User: Which surface does this 88-residue minibinder cover? Its target is an AsnC/Lrp transcription regulator ligand binding domain-containing protein from Pseudomonadota, possibly just one domain of it.

Target sequence: MADHSLFIFVRVQGATPEAVGNALRDSTDKIMDIYSIMGEWDLLVRIEHPDLNTIQKVVTESIRAHANVAQTYTILGYQLYGSKWPGFDFPDSK

Starting binder: SLVARSKQLQRELADFGNGVPVDLENATLTQLRKATRYLREDLRHDGGSISGIDLSALEGMSRDELIETIVDIQERLVAALRRKRAAQ

The two are predicted to dock like this:
């Protein structure tokens, strides 16, 4: 089963985006990327996992549960293109 | 319409700080099933009733049934979040 992808925009309040991002990184090993971003939102978090319930628990229990996370906006994604493998060879050729 | 109702509920959920947009008009069946599974777990986490929402049936649901289910979940979720806010 292919991984599910979620993109979570986070608004931070009462702490710096860096401090919250570091706390989120340390709270779970399921977060793939955290970006400090410009504009209306403070962080962009990317999660990928084959089990959607596992991802949803990271969002609720690690991200939304954090005291300095004021809002989240979760974009459910489907990967249309990209590599699940290193990208030097086709999976069958190994 | 159910699509219009869903857009209203999505705005309310975003106002609660828990926005999960779902494009009911353009989503594929697979995307609608994914959204249904995700939103059902959000509902359970926030203390709402998941009664009558059977994940094992999603593959057999029509598009209209999935949309009805998503709107039902969104309504329950808004109600659950309002209840939590009132208790604080």

Advisor: It covers a patch of strands and a neighbouring helix. A binder loop, G17 to P21, forms backbone hydrogen bonds with target T72 and T74, while the binder's second helix lies against target residues including L6, L52, Q56, L76 and Y78. All structures and outcomes here are computed predictions, with no experimental measurements behind them. Each design is compared with the best so far, called the template.

User: What does D42S do in the binder's second helix?

Advisor: D42 hydrogen bonds to target Q56 and forms a salt bridge with target R64. With serine, the modelled interface improves, and this becomes the template. S42 only grazes Q56, but the backbone of binder G17 gains a hydrogen bond to R64, so releasing that arginine may let it engage the loop.

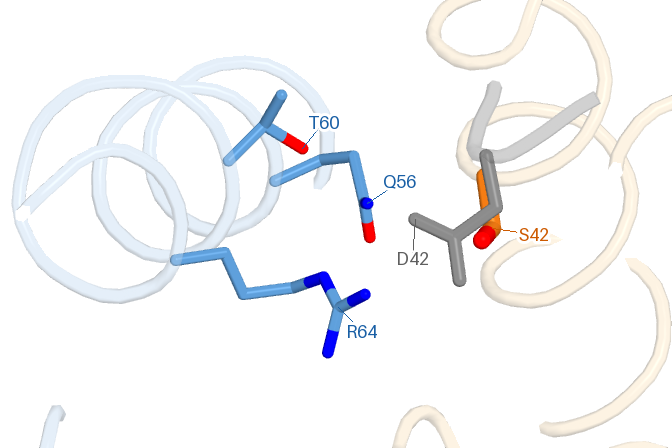
D42S with the old side chain gray, the new one orange, and target Q56, T60 and R64 blue. Dashes in these pictures mark polar contacts in a single prediction; a bond that most other predictions lack is treated as absent in the text.

User: What about Y38N, one turn away?

Advisor: Y38 rests against target L6, L52, Q56, T74 and L76 and hydrogen bonds to Q56. Asparagine is predicted to diminish binding sharply. No reliable pose emerges, probably because a short polar side chain cannot cover this leucine-rich patch.

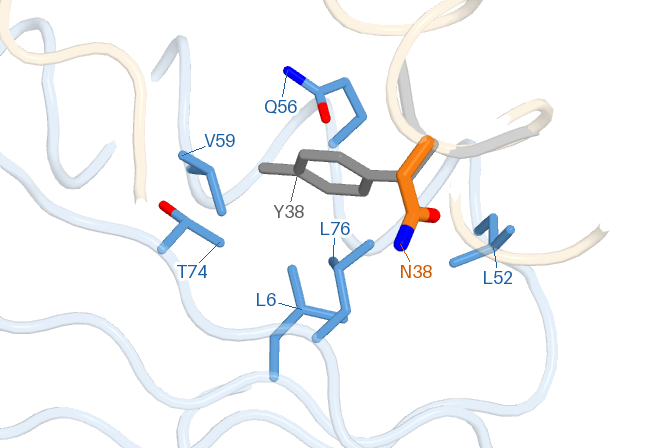
Y38N laid onto the earlier design's pose, with target L6, L52, Q56 and L76.

User: And Y38G?

Advisor: This removes the same ring from the same patch, and the design comes out far behind in the prediction. The binder cannot be placed with confidence. Glycine presumably leaves the leucines uncovered and may also loosen the helix.

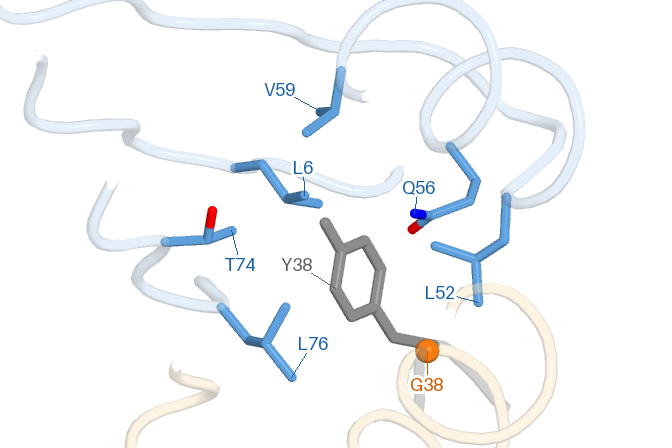
Y38G laid onto the earlier design's pose, near target L6, L52, Q56 and L76.

User: How does K34Y fare?

Advisor: K34, also in the second helix, touches target H4 and Y78 and hydrogen bonds to the G77 backbone. Tyrosine is predicted to boost binding and joins the template. It keeps those contacts, adds packing against target L76 and G77, and bonds to the S5 backbone. Binder R44 also gains a hydrogen bond to target N53. The ring likely supplies more packing surface while retaining a polar tip.

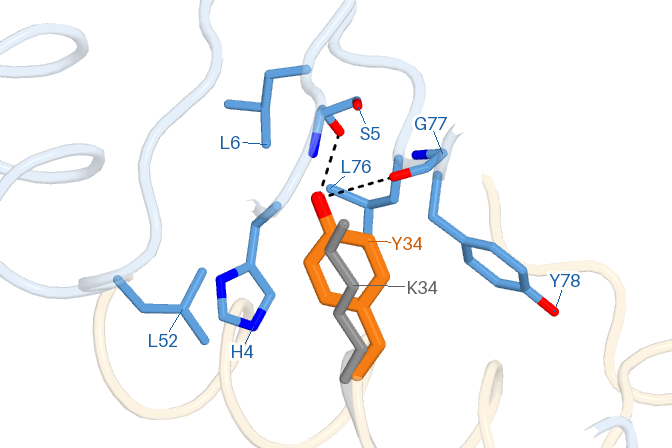
K34Y with target H4, S5, L76, G77 and Y78.

User: What happens with G19N in the loop?

Advisor: G19 pairs its backbone with target T72 and T74. The substitution is expected to hurt. Asparagine preserves the pairing and adds contact with target Y73, so the contacts do not explain the loss. Glycine's flexibility may suit this loop.

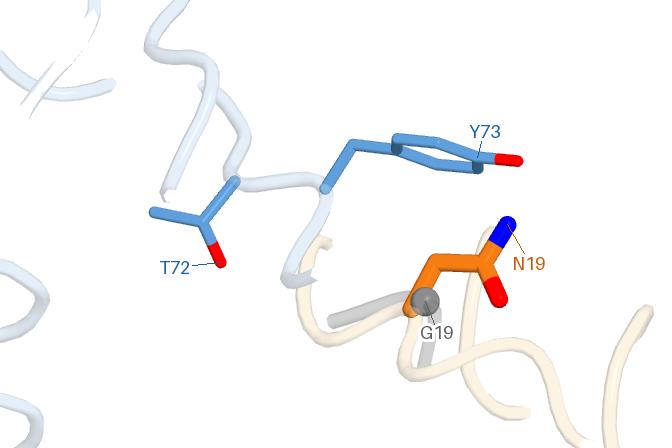
G19N beside target T72 and Y73.

User: And V20Y next door?

Advisor: V20 leans on target L76. With tyrosine, the modelled interface deteriorates badly. There is no dependable pose to inspect, but the ring may be too large for the space valine occupies.

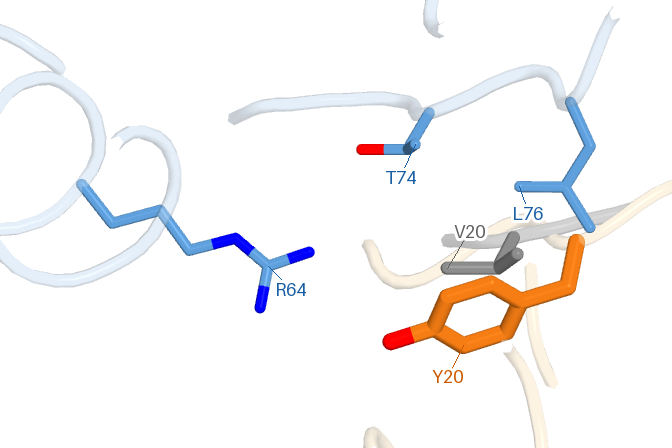
V20Y with target R64, T74 and L76.

User: What does Y38I do?

Advisor: In this template, Y38 contacts target L6, Q56 and L76 and hydrogen bonds to Q56. Isoleucine is expected to hurt greatly, leaving the binder's placement uncertain. Hydrophobicity alone seems insufficient, and the ring's reach and shape probably matter.

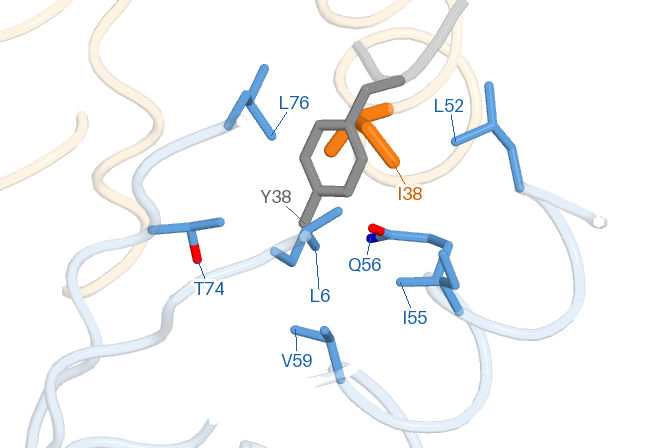
Y38I among target L6, L52, Q56 and L76.

User: How about G19Y?

Advisor: Glycine again offers just its backbone bonds to target T72 and T74. This design falls far behind in the prediction. Like asparagine, tyrosine keeps those bonds and touches target Y73. Its bulk may strain the loop in a way the contacts do not reveal.

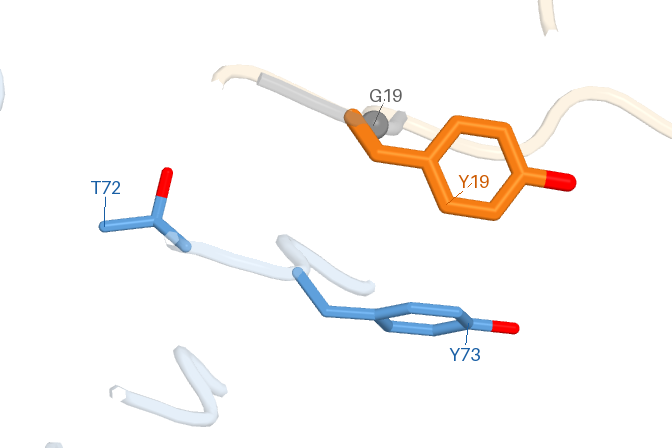
G19Y beside target T72 and Y73.

User: What about L81I in the fourth helix?

Advisor: L81 only brushes target R64. Predicted binding is essentially unchanged, so the template keeps leucine. Isoleucine makes no consistent target contact, and there was probably little to lose.

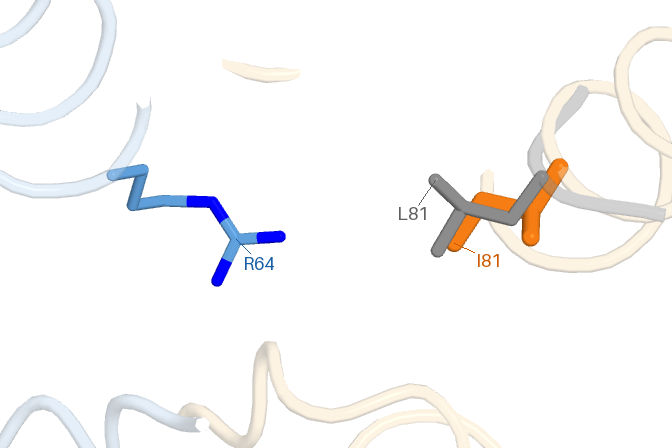
L81I near target R64.

User: And E41Y, back in the second helix?

Advisor: E41 lies against target Q56. The design comes out ahead in the prediction and becomes the template. Y41 spans target L52, N53 and Q56. Binder Y34 and Y38 also gain contact with L52, and binder S42 with Q56, although binder R37 leaves L52 and Y38 loses its hydrogen bond to Q56. The tyrosines, spaced along one helix face, plausibly enclose the leucine together.

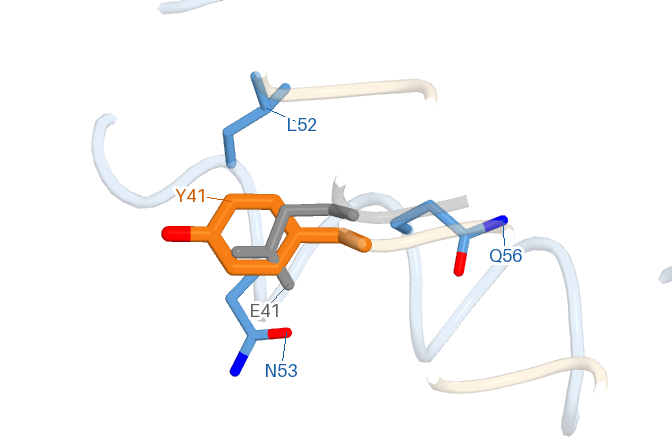
E41Y with target L52, N53 and Q56.

User: What does D46Q change?

Advisor: D46, further along that helix, forms a salt bridge with target R64. Glutamine is predicted to diminish binding greatly. It hardly reaches R64, and binder G19 loses its backbone bond to target T72. Binder Y38 regains its bond to target Q56 but leaves L52, and binder S42 loses its packing against Q56. The negative charge may hold R64 in a position that supports the surrounding interface.

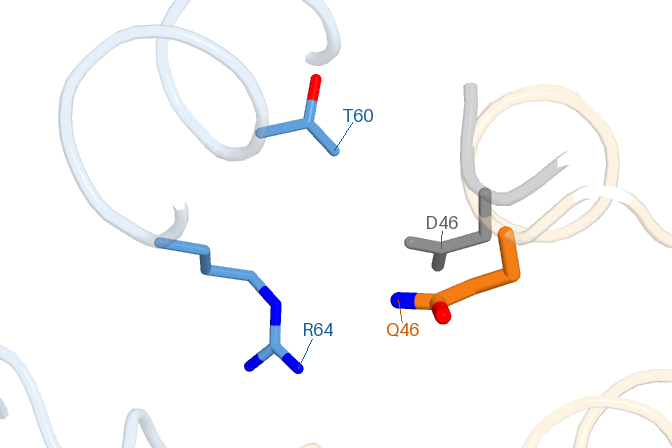
D46Q with target T60 and R64.

User: What if G19Q, S42D and H45N come together?

Advisor: G19 pairs with the target strand, and S42 touches target Q56. H45, in the second helix, hydrogen bonds to target N53 and Q56 and rests against Q56, K57 and T60. The modelled interface deteriorates, so the template stays. Q19 adds contact with target Y73, D42 bonds to Q56, and binder T30 meets target Y78, but N45 retains only Q56. Binder N18 also loses its bond to target R64, and binder P21 its contact with target I75. These losses may outweigh the gains, though no single substitution can be blamed.

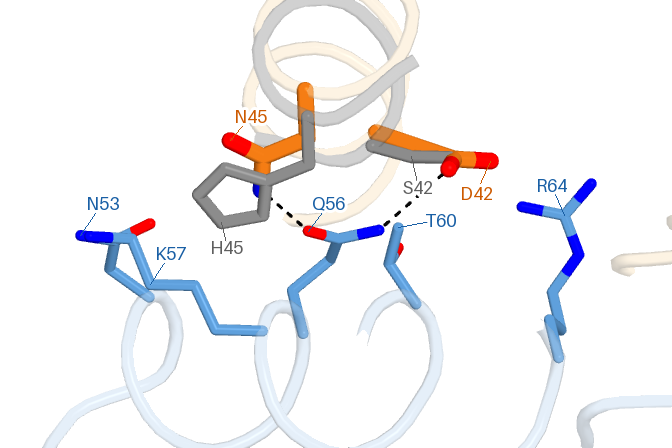
H45N and S42D with target N53, Q56, K57, T60 and R64.

User: How does Y38R fare?

Advisor: Y38 now covers target L6, L52, Q56, T74 and L76. Arginine is expected to hurt severely, and no trustworthy pose results. It has the length, but burying a charge among leucines is likely costly.

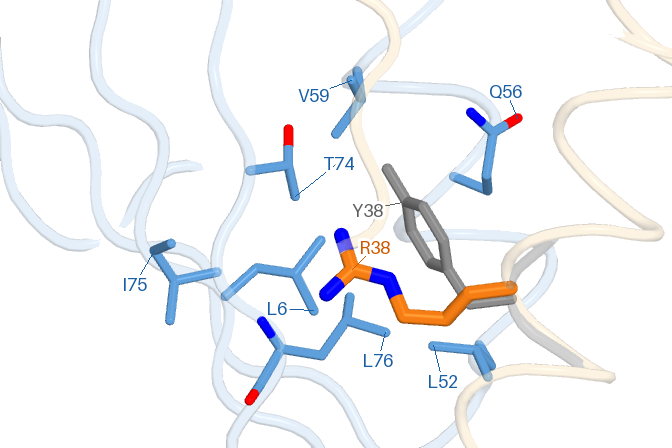
Y38R laid onto the earlier design's pose, with target L6, L52, Q56 and L76.

User: And G19Q and H45N together with L81Y?

Advisor: G19 pairs with target T72 and T74, H45 contacts target N53, Q56, K57 and T60, and L81 has no stable target partner. This combination is predicted to boost binding, and all three substitutions enter the template. Q19 keeps the pairing and touches target Y73, N45 bonds to N53 and Q56 and touches K57, and Y81 skims target R64. The binder's N18 bond to R64 and P21 contact with target I75 are lost again. The contacts offer no clear reason for the gain.

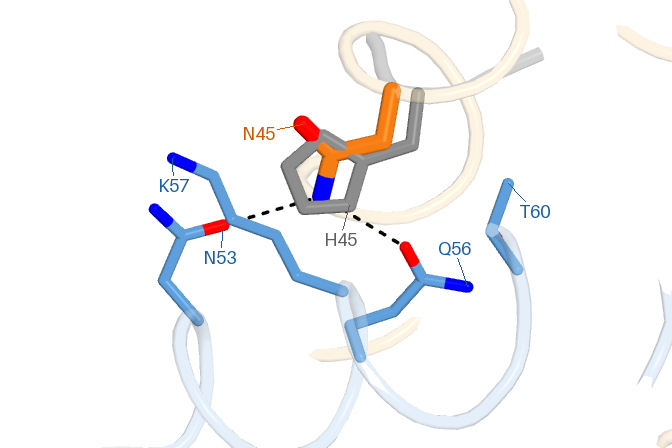
H45N with target N53, Q56, K57 and T60.

User: What does S42D do on this template?

Advisor: S42 now touches target Q56 and hydrogen bonds to it. Restoring aspartate is expected to help, and it is carried forward. D42 keeps both interactions, while binder Q19 gains a hydrogen bond to target Q71. Since serine was favored earlier, the preference here seems to depend on the surrounding residues. This design also differs from the earlier G19Q, S42D and H45N combination only by L81Y, which isolates a predicted benefit from Y81 in this setting.

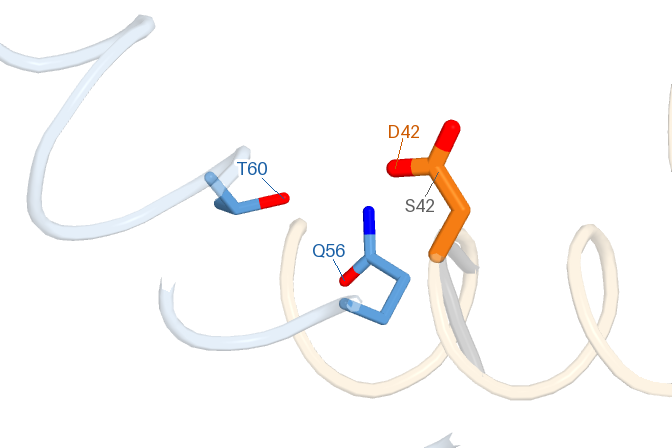
S42D with target Q56 and T60.

User: What about A14T in the first helix?

Advisor: A14 hydrogen bonds through its backbone to target Q71. The design comes out about level in the prediction, and alanine stays. Threonine makes the same bond, which presumably depends little on the side chain.

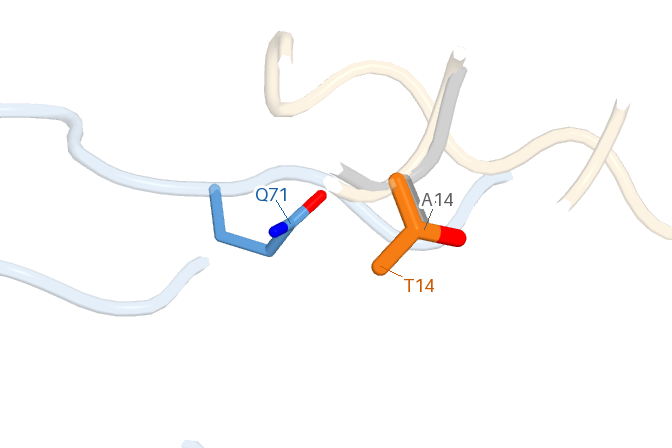
A14T beside target Q71.

User: How do Q19E, P21V and Y38F do together?

Advisor: Q19 bonds to target Q71 and pairs with the strand, both Q19 and P21 touch target Y73, and Y38 covers target L6, L52, Q56 and L76. The modelled interface deteriorates markedly. F38 keeps that packing and adds target T74, V21 adds a backbone bond to T74, and binder Y34 bonds to the target S5 backbone. However, E19 and binder A14 lose their bonds to Q71, binder G17 loses its bond to target R64, and binder N45 leaves target T60. Weaker anchoring around the loop may be responsible, but the three effects cannot be separated.

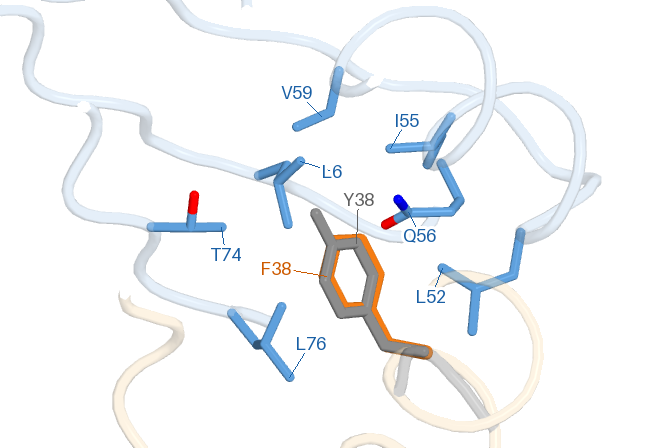
Y38F among target L6, L52, Q56, T74 and L76.

User: And A35S?

Advisor: A35, in the second helix, makes only glancing contact with target L76. Predicted binding holds about steady, and the template is unchanged. Serine is just as peripheral. Binder Y38 gains contact with target T74 while binder V20 loses L76, perhaps an even trade.

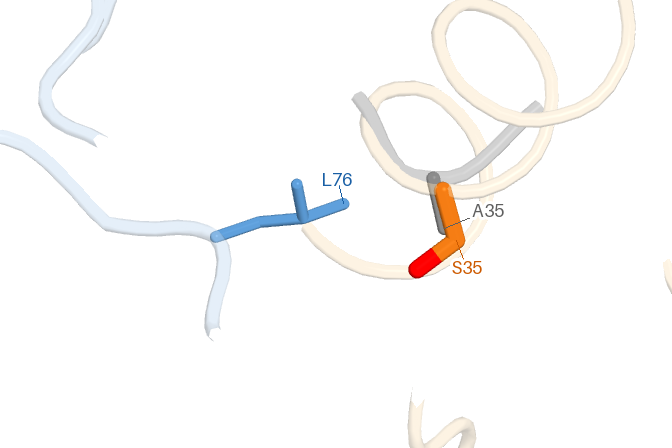
A35S near target L76.

User: Which design is best overall, and what does this target want from a binder?

Advisor: The best carries G19Q, K34Y, E41Y, H45N and L81Y, with the original D42 restored. It comes out far ahead of the start in the prediction, with a confidently modelled interface.

Final binder: SLVARSKQLQRELADFGNQVPVDLENATLTQLRYATRYLRYDLRNDGGSISGIDLSALEGMSRDELIETIVDIQERLVAAYRRKRAAQ

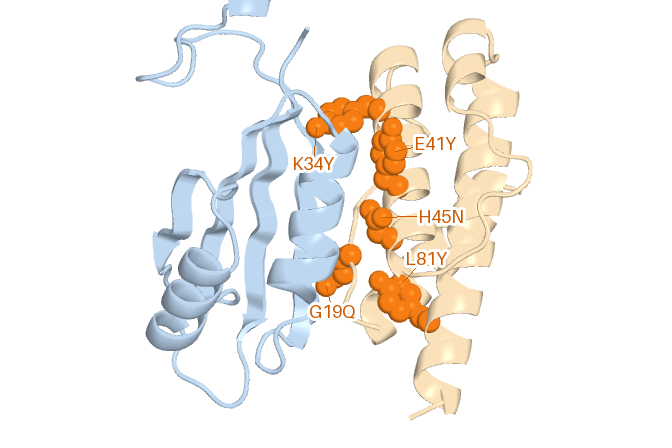
The final complex, with the target pale blue, the binder pale orange, and side chains that differ from the start as orange spheres.

The predictions favor tyrosines at binder positions 34, 38 and 41, covering the patch around target L6, L52 and L76. Y38 looks especially demanding: glycine, asparagine, isoleucine and arginine all fare far worse, while phenylalanine is never assessed alone.

They also favor a loop whose backbone pairs with target T72 and T74, with compact V20 against target L76. At binder position 19, glycine beats asparagine and tyrosine, and glutamine succeeds only in combination, so its own effect is unknown.

Around this core, the preferred partners are polar: binder D42, R44 and N45 for target Q56 and N53, with position 42 sensitive to context. Target R64 appears best served by an acidic residue at binder position 46 and by Y81, which hydrogen bonds to it in the final model. The predictions argue against putting bulky rings at binder positions 19 or 20, removing the ring at 38, or neutralizing D46.